# An antibody Fv against a Dendrobium reverse transcriptase

The target was a reverse transcriptase from Dendrobium, or possibly one domain of it.

Target sequence: MKPRHILVGDLVLRSIEAAGKGPQQNKLSPLWEGPYLVAAMVKPGTFKLKDAEGKMLPRTWNIENLRKYYQ

Starting Fv, numbered sequentially along each chain: VH: QVQLVQSGAEVKKPGSSVKVSCKASGYNISKYKLHWVRQAPGQGLEWIGYIKQSSGETEYNQNFKDKATITADESTNTAYMELSSLRSEDTAFYFCARRYFYPGYWGQGTTVTVSS VL: DIQLTQSPSSLSASVGDRVTMSCKSSQSLSDDGEVIVELAWYQQKPGKAPKLLIYWVNKLESGVPSRFSGSGSGTDFTLTISSLQPEDIATYYCHQMFDLFTFGGGTKLEIK

Co-folded model of the target and the binder:
């Protein structure tokens, strides 16, 4: 897969499957939700995210479960 | 697009009250913190408090807890700030503001003038 | 509560001058390990709402002239105007939204 260019300060969507928000029924069209702010890069391809009000999400997120969001 | 549109200017007598509105468009006002800020003539910006209606959360600057009451009405997508027992020092420009990732979302401001 | 202290309280300069003003926070404006720092700068002209110039210390808001820039580290932050223009007469406020929603006392900028 092509690498995604996600930087600190970008807005992203996260996969609903990876977020554990719903049962996985079909892998053909994964659901996305957000946006979230990329607040830090912990290591290449792994990020900390914040919600719109600045609250840090409780875990880190891998780039394969993120998509860049353009507003 | 997000907009915050405030009610018009108010002229009030000391001892009365005023209710300023802030109507949101482009998002659901109840789901995010909506802040109120004031600026007295010749003075800086002073945070009053916020409401986040979806969580039942309000918080006030200690200096305003006996002065301001912040509410919201999801059905009209409007927040309100009521100022009670008005005094001349409550004369100010009042703003609503929303945080959505960064602090760029402000109403146009409402002048409240309290004169005896 | 986080306190923001701006200096100087007023500043006078000529058109074309490089202008700087500072903002000091009583505590950190970011979580541990976070690169994003929750410090913004506003411009306000008399009778008008504040206008966002810079957020996250050094990120320029869309439509703001490039002569404005921000910098800082730790708790010390600076707004710079590289070449002062007549329309830059205003009061400038720093603002933090890391914990609640507070403002510095402002720096009033005048043209000589």
């Amino acid at each position: 897969m092509k690498p995604r260019h996600i930087l600190v300060g970008d807005l992203v969507l996260r996969s609903i499957e990876a977020a554990g928000k719903g049962p996985q029924q079909n892998k053909l069209s994964p659901l996305w939700e957000g946006p979230y702010l990329v607040a830090a890069m912990v290591k290449p391809g792994t990020f900390k995210l914040k919600d719109a009000e600045g609250k840090m999400l409780p875990r880190t997120w891998n780039i394969e479960n993120l998509r860049k969001y353009y507003q | 697009q997000v907009q915050l549109v405030q009610s018009g200017a108010e002229v009030k007598k000391p001892g009365s009250s005023v209710k300023v509105s802030c109507k949101a468009s482009g998002y659901n006002i109840s789901k995010y913190k909506l802040h109120w800020v004031r600026q007295a003539p010749g003075q800086g910006l002073e945070w009053i408090g916020y409401i986040k209606q979806s969580s039942g959360e309000t918080e006030y600057n200690q200096n305003f807890k006996d002065k301001a009451t912040i509410t919201a009405d999801e059905s009209t997508n409007t927040a309100y700030m009521e100022l009670s027992s008005l005094r001349s020092e409550d004369t100010a420009f009042y703003f609503c503001a929303r945080r959505y990732f960064y602090p760029g979302y402000w109403g146009q401001g409402t002048t409240v003038t309290v004169s005896s | 509560d986080i306190q923001l202290t701006q200096s100087p309280s007023s500043l006078s300069a000529s058109v074309g001058d490089r202008v700087t003003m500072s903002c000091k926070s009583s505590q950190s404006l970011s979580d541990d390990g976070e690169v994003i720092v929750e410090l913004a700068w506003y411009q306000q002209k008399p009778g008008k709402a504040p206008k966002l110039l810079i957020y996250w210390v050094n990120k320029l808001e869309s439509g703001v002239p490039s002569r404005f820039s921000g910098s800082g580290s730790g708790t010390d932050f600076t707004l710079t105007i590289s070449s002062l223009q007549p329309e830059d007469i205003a009061t400038y406020y720093c603002h933090q939204m890391f914990d609640l929603f507070t403002f510095g006392g402002g720096t009033k900028l005048e043209i000589k």

All structures and binding outcomes described here were predicted by computation, and none came from an experiment.

## The heavy chain around target A52 and E53

The first candidate, heavy K33->Y, ranked worse than the starting design, which remained the parent sequence. The lysine, in CDR-H1, had rested against target E53 and donated a hydrogen bond to it from its backbone. With tyrosine there, the complex could not be modelled reliably, so the new contacts were unknown. Tyrosine could in principle have offered the same backbone bond, which suggested that the side chain mattered: a flexible, positive group probably suited the neighbourhood of a glutamate better than a bulky, neutral ring.

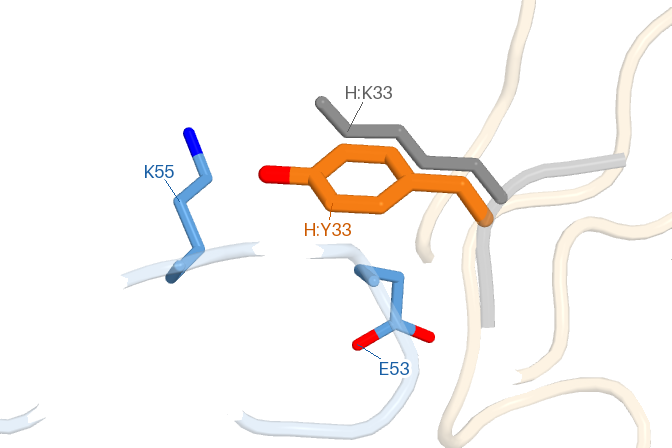
Heavy K33->Y is shown near target E53 and K55, with the old side chain in gray, the new one in orange and the target residues in blue. Each close-up shows one of several predicted models, with close polar atoms joined by dashes; the text counts only contacts that most of the models share.

Heavy F101->E, in CDR-H3, ranked far worse than the parent sequence. The phenylalanine had lain across target L11, P35, Y36, L37, D51 and A52, while its main chain formed a hydrogen bond with that of target A52. No dependable arrangement emerged for the glutamate variant. The patch is largely nonpolar, and a carboxylate placed on it would presumably have had to shed water with little in return, close to the like charge of target D51.

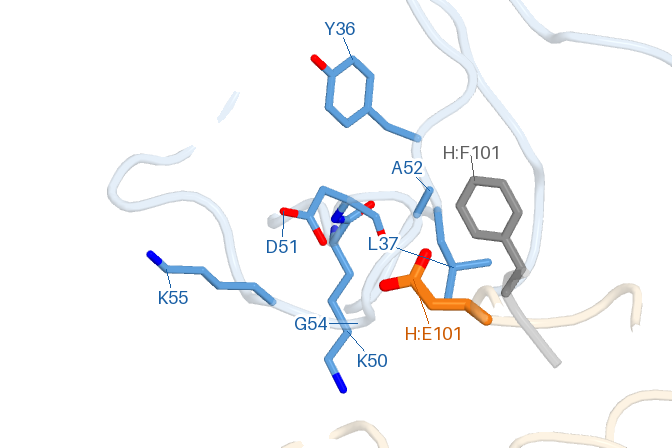
Heavy F101->E is shown with nearby target residues, including Y36, L37, D51 and A52.

Methionine at the same site, heavy F101->M, also ranked far worse. The broad contact made by the ring gave way to a complex whose geometry was uncertain. Because methionine is nonpolar and fairly large, the result implied that hydrophobicity alone was insufficient. A flat, rigid ring may have covered this surface in a way that a slender, mobile chain could not.

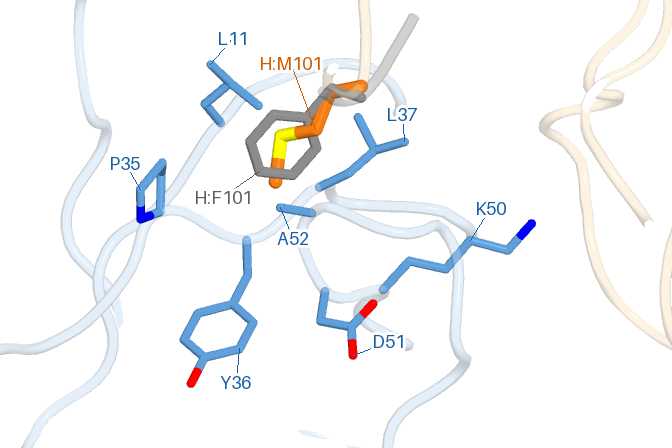
Heavy F101->M appears among target residues that include L11, P35, L37 and A52.

One position earlier in the loop, heavy Y100->M ranked worse. The tyrosine had leaned on target A52, whereas the methionine lay against target P35. Other contacts disappeared as well: heavy Y32 no longer met target E53, light E34 lost its packing against target K50, and light I36 left target A39. The tyrosine therefore seemed to help seat the whole Fv, beyond its own modest contact.

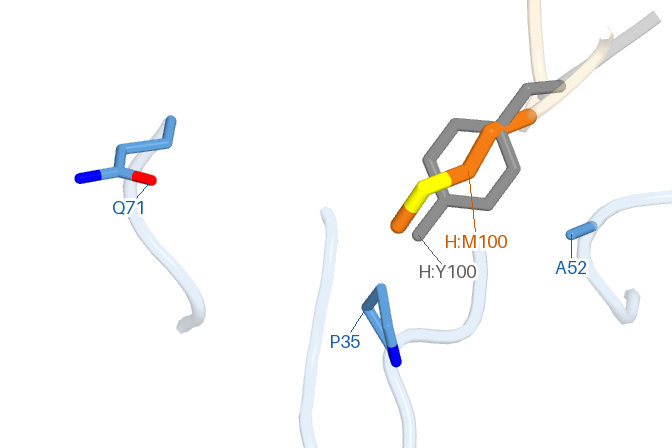
Heavy Y100->M is drawn with target P35, A52 and Q71.

The candidate carrying heavy Y100->N likewise ranked worse than the parent sequence. Its placement on the target was too uncertain to show what became of the contact with target A52. Since neither a small polar amide nor a flexible nonpolar chain had replaced the tyrosine adequately, the size and shape of the aromatic side chain were the likely requirement.

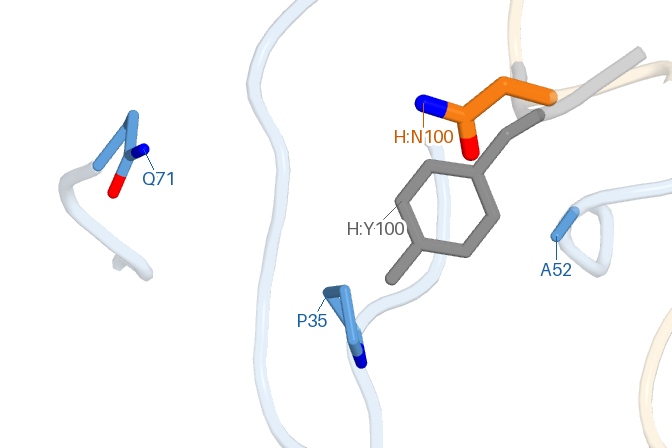
Target P35, A52 and Q71 are shown around heavy Y100->N.

With heavy F101->N, the design ranked far worse, and the starting sequence again stayed on as parent. The prediction did not settle on a trustworthy complex. Asparagine is short and polar, and it probably could neither span the surface from target L11 to A52 as phenylalanine had nor find enough hydrogen-bond partners there. As it is uncharged, the similar result with glutamate was unlikely to have been a matter of charge alone.

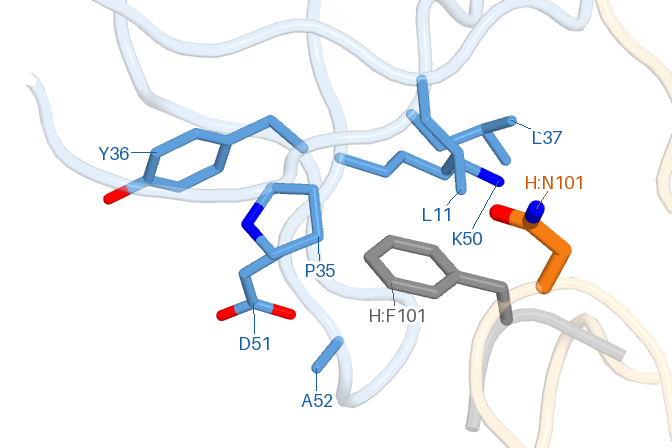
Heavy F101->N is shown beside target residues including L11, P35, Y36 and L37.

## CDR-L1 and the target strand at A39

Light V35->G ranked better and became the parent sequence. The valine had touched target V8 and made a main-chain hydrogen bond with target A39. Glycine only grazed target A39 and A40, and the bond to the backbone of target A39 passed to the next residue, light I36. Light D32 gained a salt bridge to target K48, while light E34 gave up its packing against target A39 and K50 and its salt bridge to the latter.

Glycine allows backbone angles that a branched valine resists, so a plausible reading was that the loop had shifted into a more comfortable register along the strand. The gain came despite the loss of several contacts, and it could not be assigned to any one of the new ones.

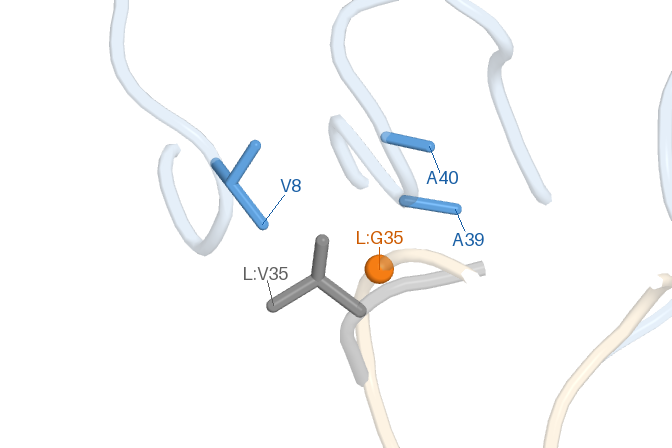
Light V35->G is drawn next to target V8, A39 and A40.

## The CDR-L3 and CDR-H3 loops

Added to this new parent sequence, light F101->W in CDR-L3 ranked better and was carried forward. Neither the phenylalanine nor the tryptophan made a persistent contact with the target. The only change seen at the interface was that heavy K52 ceased to pack against target E53, so the contacts did not explain the gain. The larger ring might have supported the binding loops from within the Fv, but that remained conjecture.

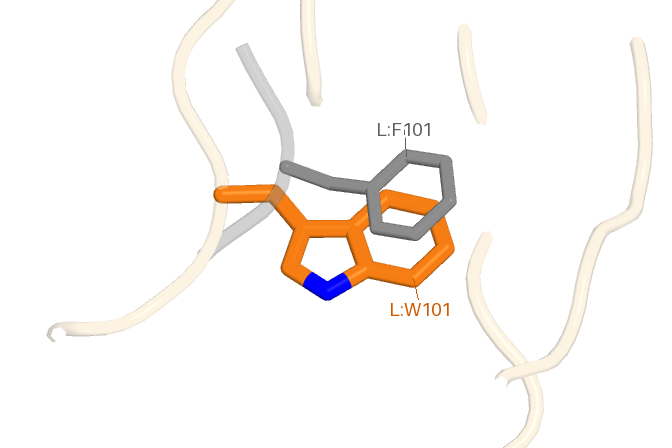
Light F101->W is shown with no target residue close enough to be drawn.

Heavy P103->R, in CDR-H3, ranked better as well, and it joined light V35->G + light F101->W in the parent sequence. The position had no lasting contact with the target before or after the mutation, which again left the cause unclear. Replacing proline frees the backbone, and arginine adds a positive charge to a loop that faces acidic target residues. Either effect could have contributed.

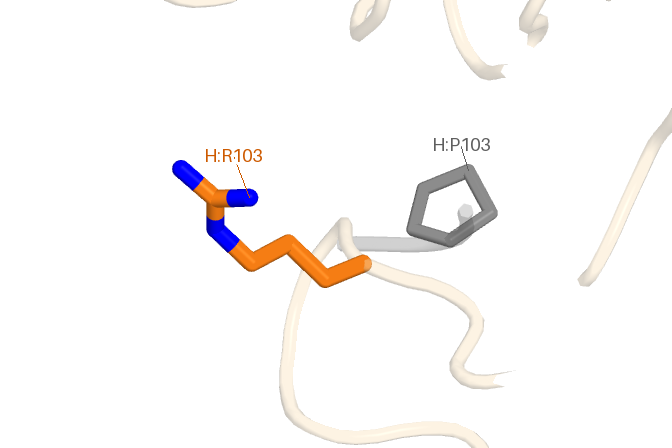
Heavy P103->R appears without target residues, none being near enough to include.

## The surface around target L37

Light I36->L ranked about level with the parent sequence and was not retained. The isoleucine had packed against target V8 and A39, and the leucine packed against target V8 and L37. Both kept the main-chain hydrogen bond to target A39. The exchange apparently traded one small nonpolar contact for another, while leaving the backbone pairing intact.

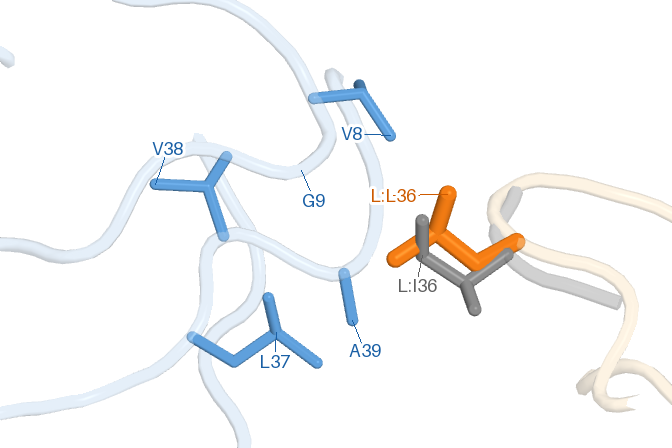
Light I36->L is shown with target V8, G9, L37, V38 and A39.

The mutation heavy F101->I ranked worse. Isoleucine preserved the backbone bond to target A52 and still touched target L11 and A52, but it no longer reached target P35, Y36, L37 or D51. The drop was smaller than those seen with glutamate, methionine and asparagine, although those had been made in an earlier parent sequence and were not strictly comparable. Taken together, the substitutions pointed to the breadth of the aromatic ring as the feature this patch favoured.

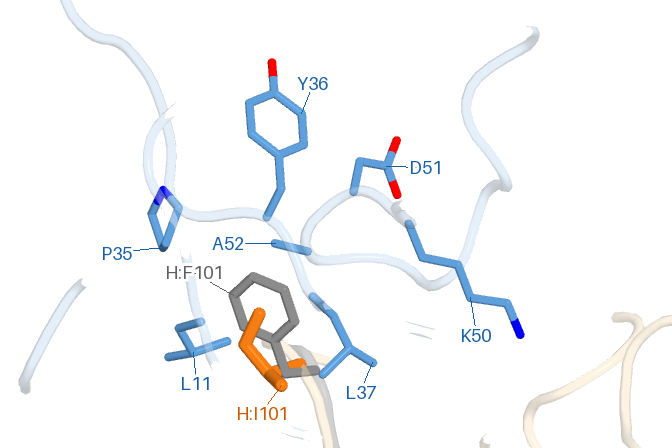
Heavy F101->I is drawn among target residues including L11, P35, Y36, L37 and A52.

## The charged residues K48, K50 and E53 of the target

Heavy R99->A, in CDR-H3, ranked worse than the parent sequence. The arginine had lain along target E53 and donated a hydrogen bond to its backbone, whereas alanine merely brushed target A52 and E53. In the other chain, light D31 lost its salt bridge to target K50 and light I36 picked up a contact with target L37. Removing the long donor side chain appeared to cost a local anchor and to shift the Fv a little on the target.

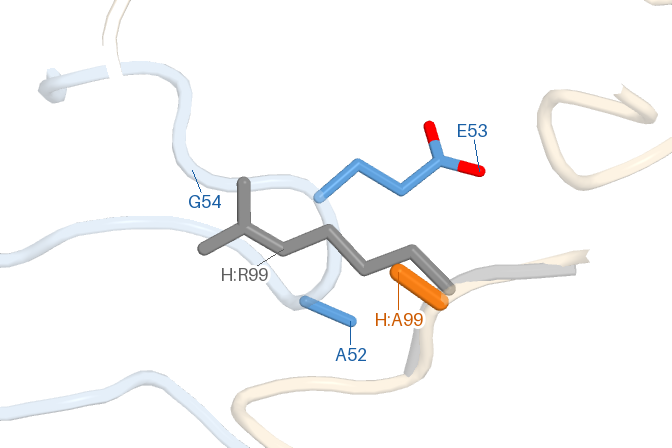
Heavy R99->A is shown beside target A52, E53 and G54.

In CDR-L1, light D32->F left the ranking essentially unchanged, and the aspartate was kept. Its earlier salt bridge to target K48 was no longer a stable feature of the parent sequence, where it had no regular partner on the target. The phenylalanine did settle against target K48, but a ring beside a mobile and probably exposed lysine seemed to add little.

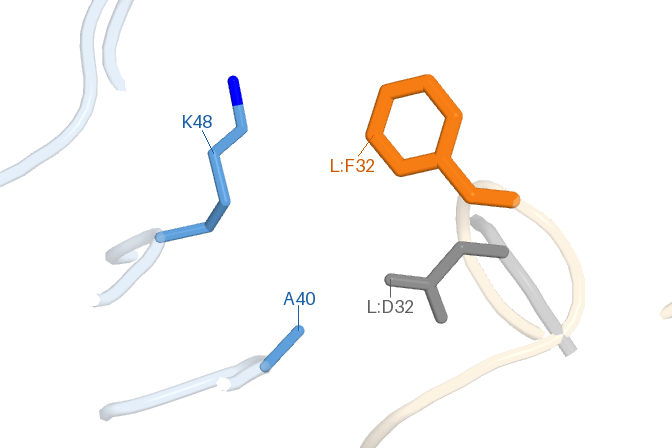
Light D32->F is drawn with target A40 and K48.

Reversing the charge with light D32->R also gave about the same rank, and the parent sequence stood. Like the aspartate, the arginine held no consistent contact with the target, yet the contacts around it were rearranged. Light E34 took over from light D31 both the salt bridge to target K50 and the contact with target M56. The main-chain bond to target A39 moved from light I36 to light G35. The loop thus seemed to have alternative registers of similar merit, each supplying the same kinds of interaction from different residues.

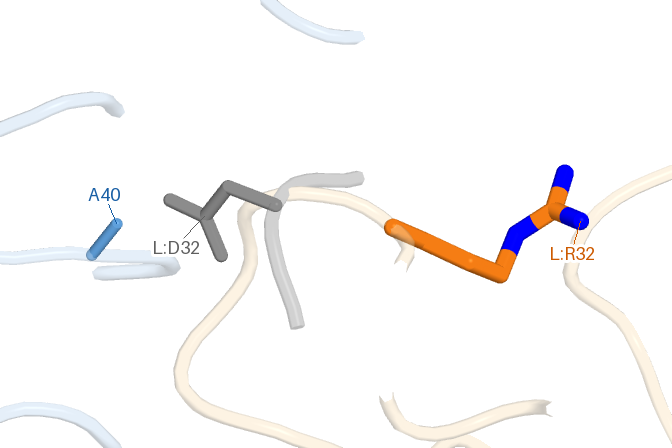
Light D32->R is shown near target A40.

A charge reversal in CDR-H3, heavy R99->E, ranked far worse. No reliable complex was obtained, so the explanation rested on chemistry. A glutamate side chain could not donate the hydrogen bond that arginine had made to the backbone of target E53, and it would have brought a negative charge close to that acidic residue. Repulsion added to the lost bond would account for a larger penalty than alanine had incurred.

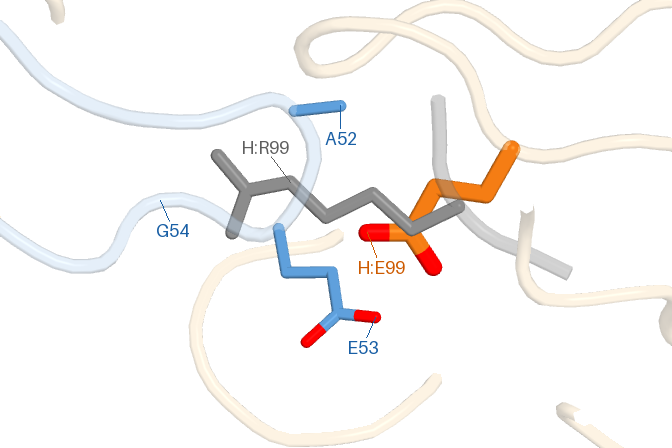
Target A52, E53 and G54 are drawn around heavy R99->E.

Heavy Y32->I, in CDR-H1, made no appreciable difference to the ranking and was not adopted. In the parent sequence the tyrosine rested against target E53, and the isoleucine scarcely reached it. That contact was apparently a minor one, which showed that an aromatic residue could touch the target without being important to the predicted binding.

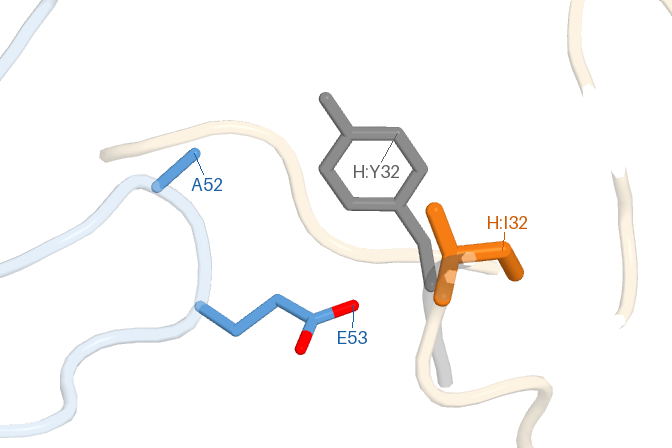
Heavy Y32->I is shown with target A52 and E53.

The candidate with heavy R99->F ranked worse and was set aside. Phenylalanine maintained packing against target E53 but could not make the hydrogen bond to its backbone. Light D31 lost both its salt bridge to target K50 and its contact with target M56, while light I36 gained a contact with target L37, much as in the alanine variant. Bulk alone therefore seemed unable to replace arginine, whose value probably lay in its hydrogen bond, its positive charge or both.

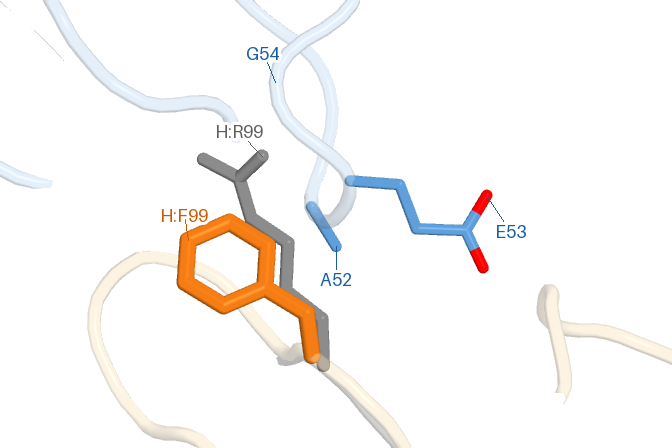
Heavy R99->F appears next to target A52, E53 and G54.

## The interface as a whole

The best design was light V35->G + light F101->W + heavy P103->R. It ranked far better than the starting Fv, and its interface was predicted with confidence.

Final sequence: VH: QVQLVQSGAEVKKPGSSVKVSCKASGYNISKYKLHWVRQAPGQGLEWIGYIKQSSGETEYNQNFKDKATITADESTNTAYMELSSLRSEDTAFYFCARRYFYRGYWGQGTTVTVSS VL: DIQLTQSPSSLSASVGDRVTMSCKSSQSLSDDGEGIVELAWYQQKPGKAPKLLIYWVNKLESGVPSRFSGSGSGTDFTLTISSLQPEDIATYYCHQMFDLWTFGGGTKLEIK

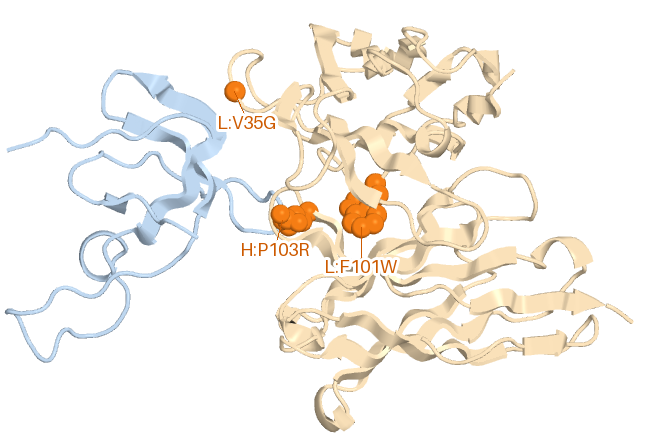
The whole final complex is shown with the target in pale blue, the binder in pale orange and the side chains that differ from the start as orange spheres.

The predictions favoured a binder built around CDR-H3. Heavy position 101 was best served by phenylalanine, spread over target L11, P35, Y36, L37, D51 and A52 and bonded through its backbone to target A52. Beside it, tyrosine was preferred at heavy 100, and arginine at heavy 99 for its reach to the backbone of target E53. That glutamate was also met by heavy K33, where lysine was preferred to tyrosine, and by a salt bridge from heavy K52, which was never varied.

In the light chain, the models favoured glycine at 35 and accepted either isoleucine or leucine at 36, with the loop backbone paired to target A39. Acidic light D31 and E38 engaged target K50, and light W56 covered target G9 and L37, although none of these was tested by mutation. Tryptophan at light 101 and arginine at heavy 103 improved the predicted ranking without any steady contact of their own. Heavy 32 and light 32 tolerated the changes tried but gained nothing from them.

The changes to avoid, by these predictions, were replacing the aromatic rings at heavy 100 and 101, even with other nonpolar side chains, and removing the basic side chains at heavy 33 and 99. An acid at heavy 99 or 101, facing target E53 or the nonpolar patch beside it, was among the least favoured choices of all.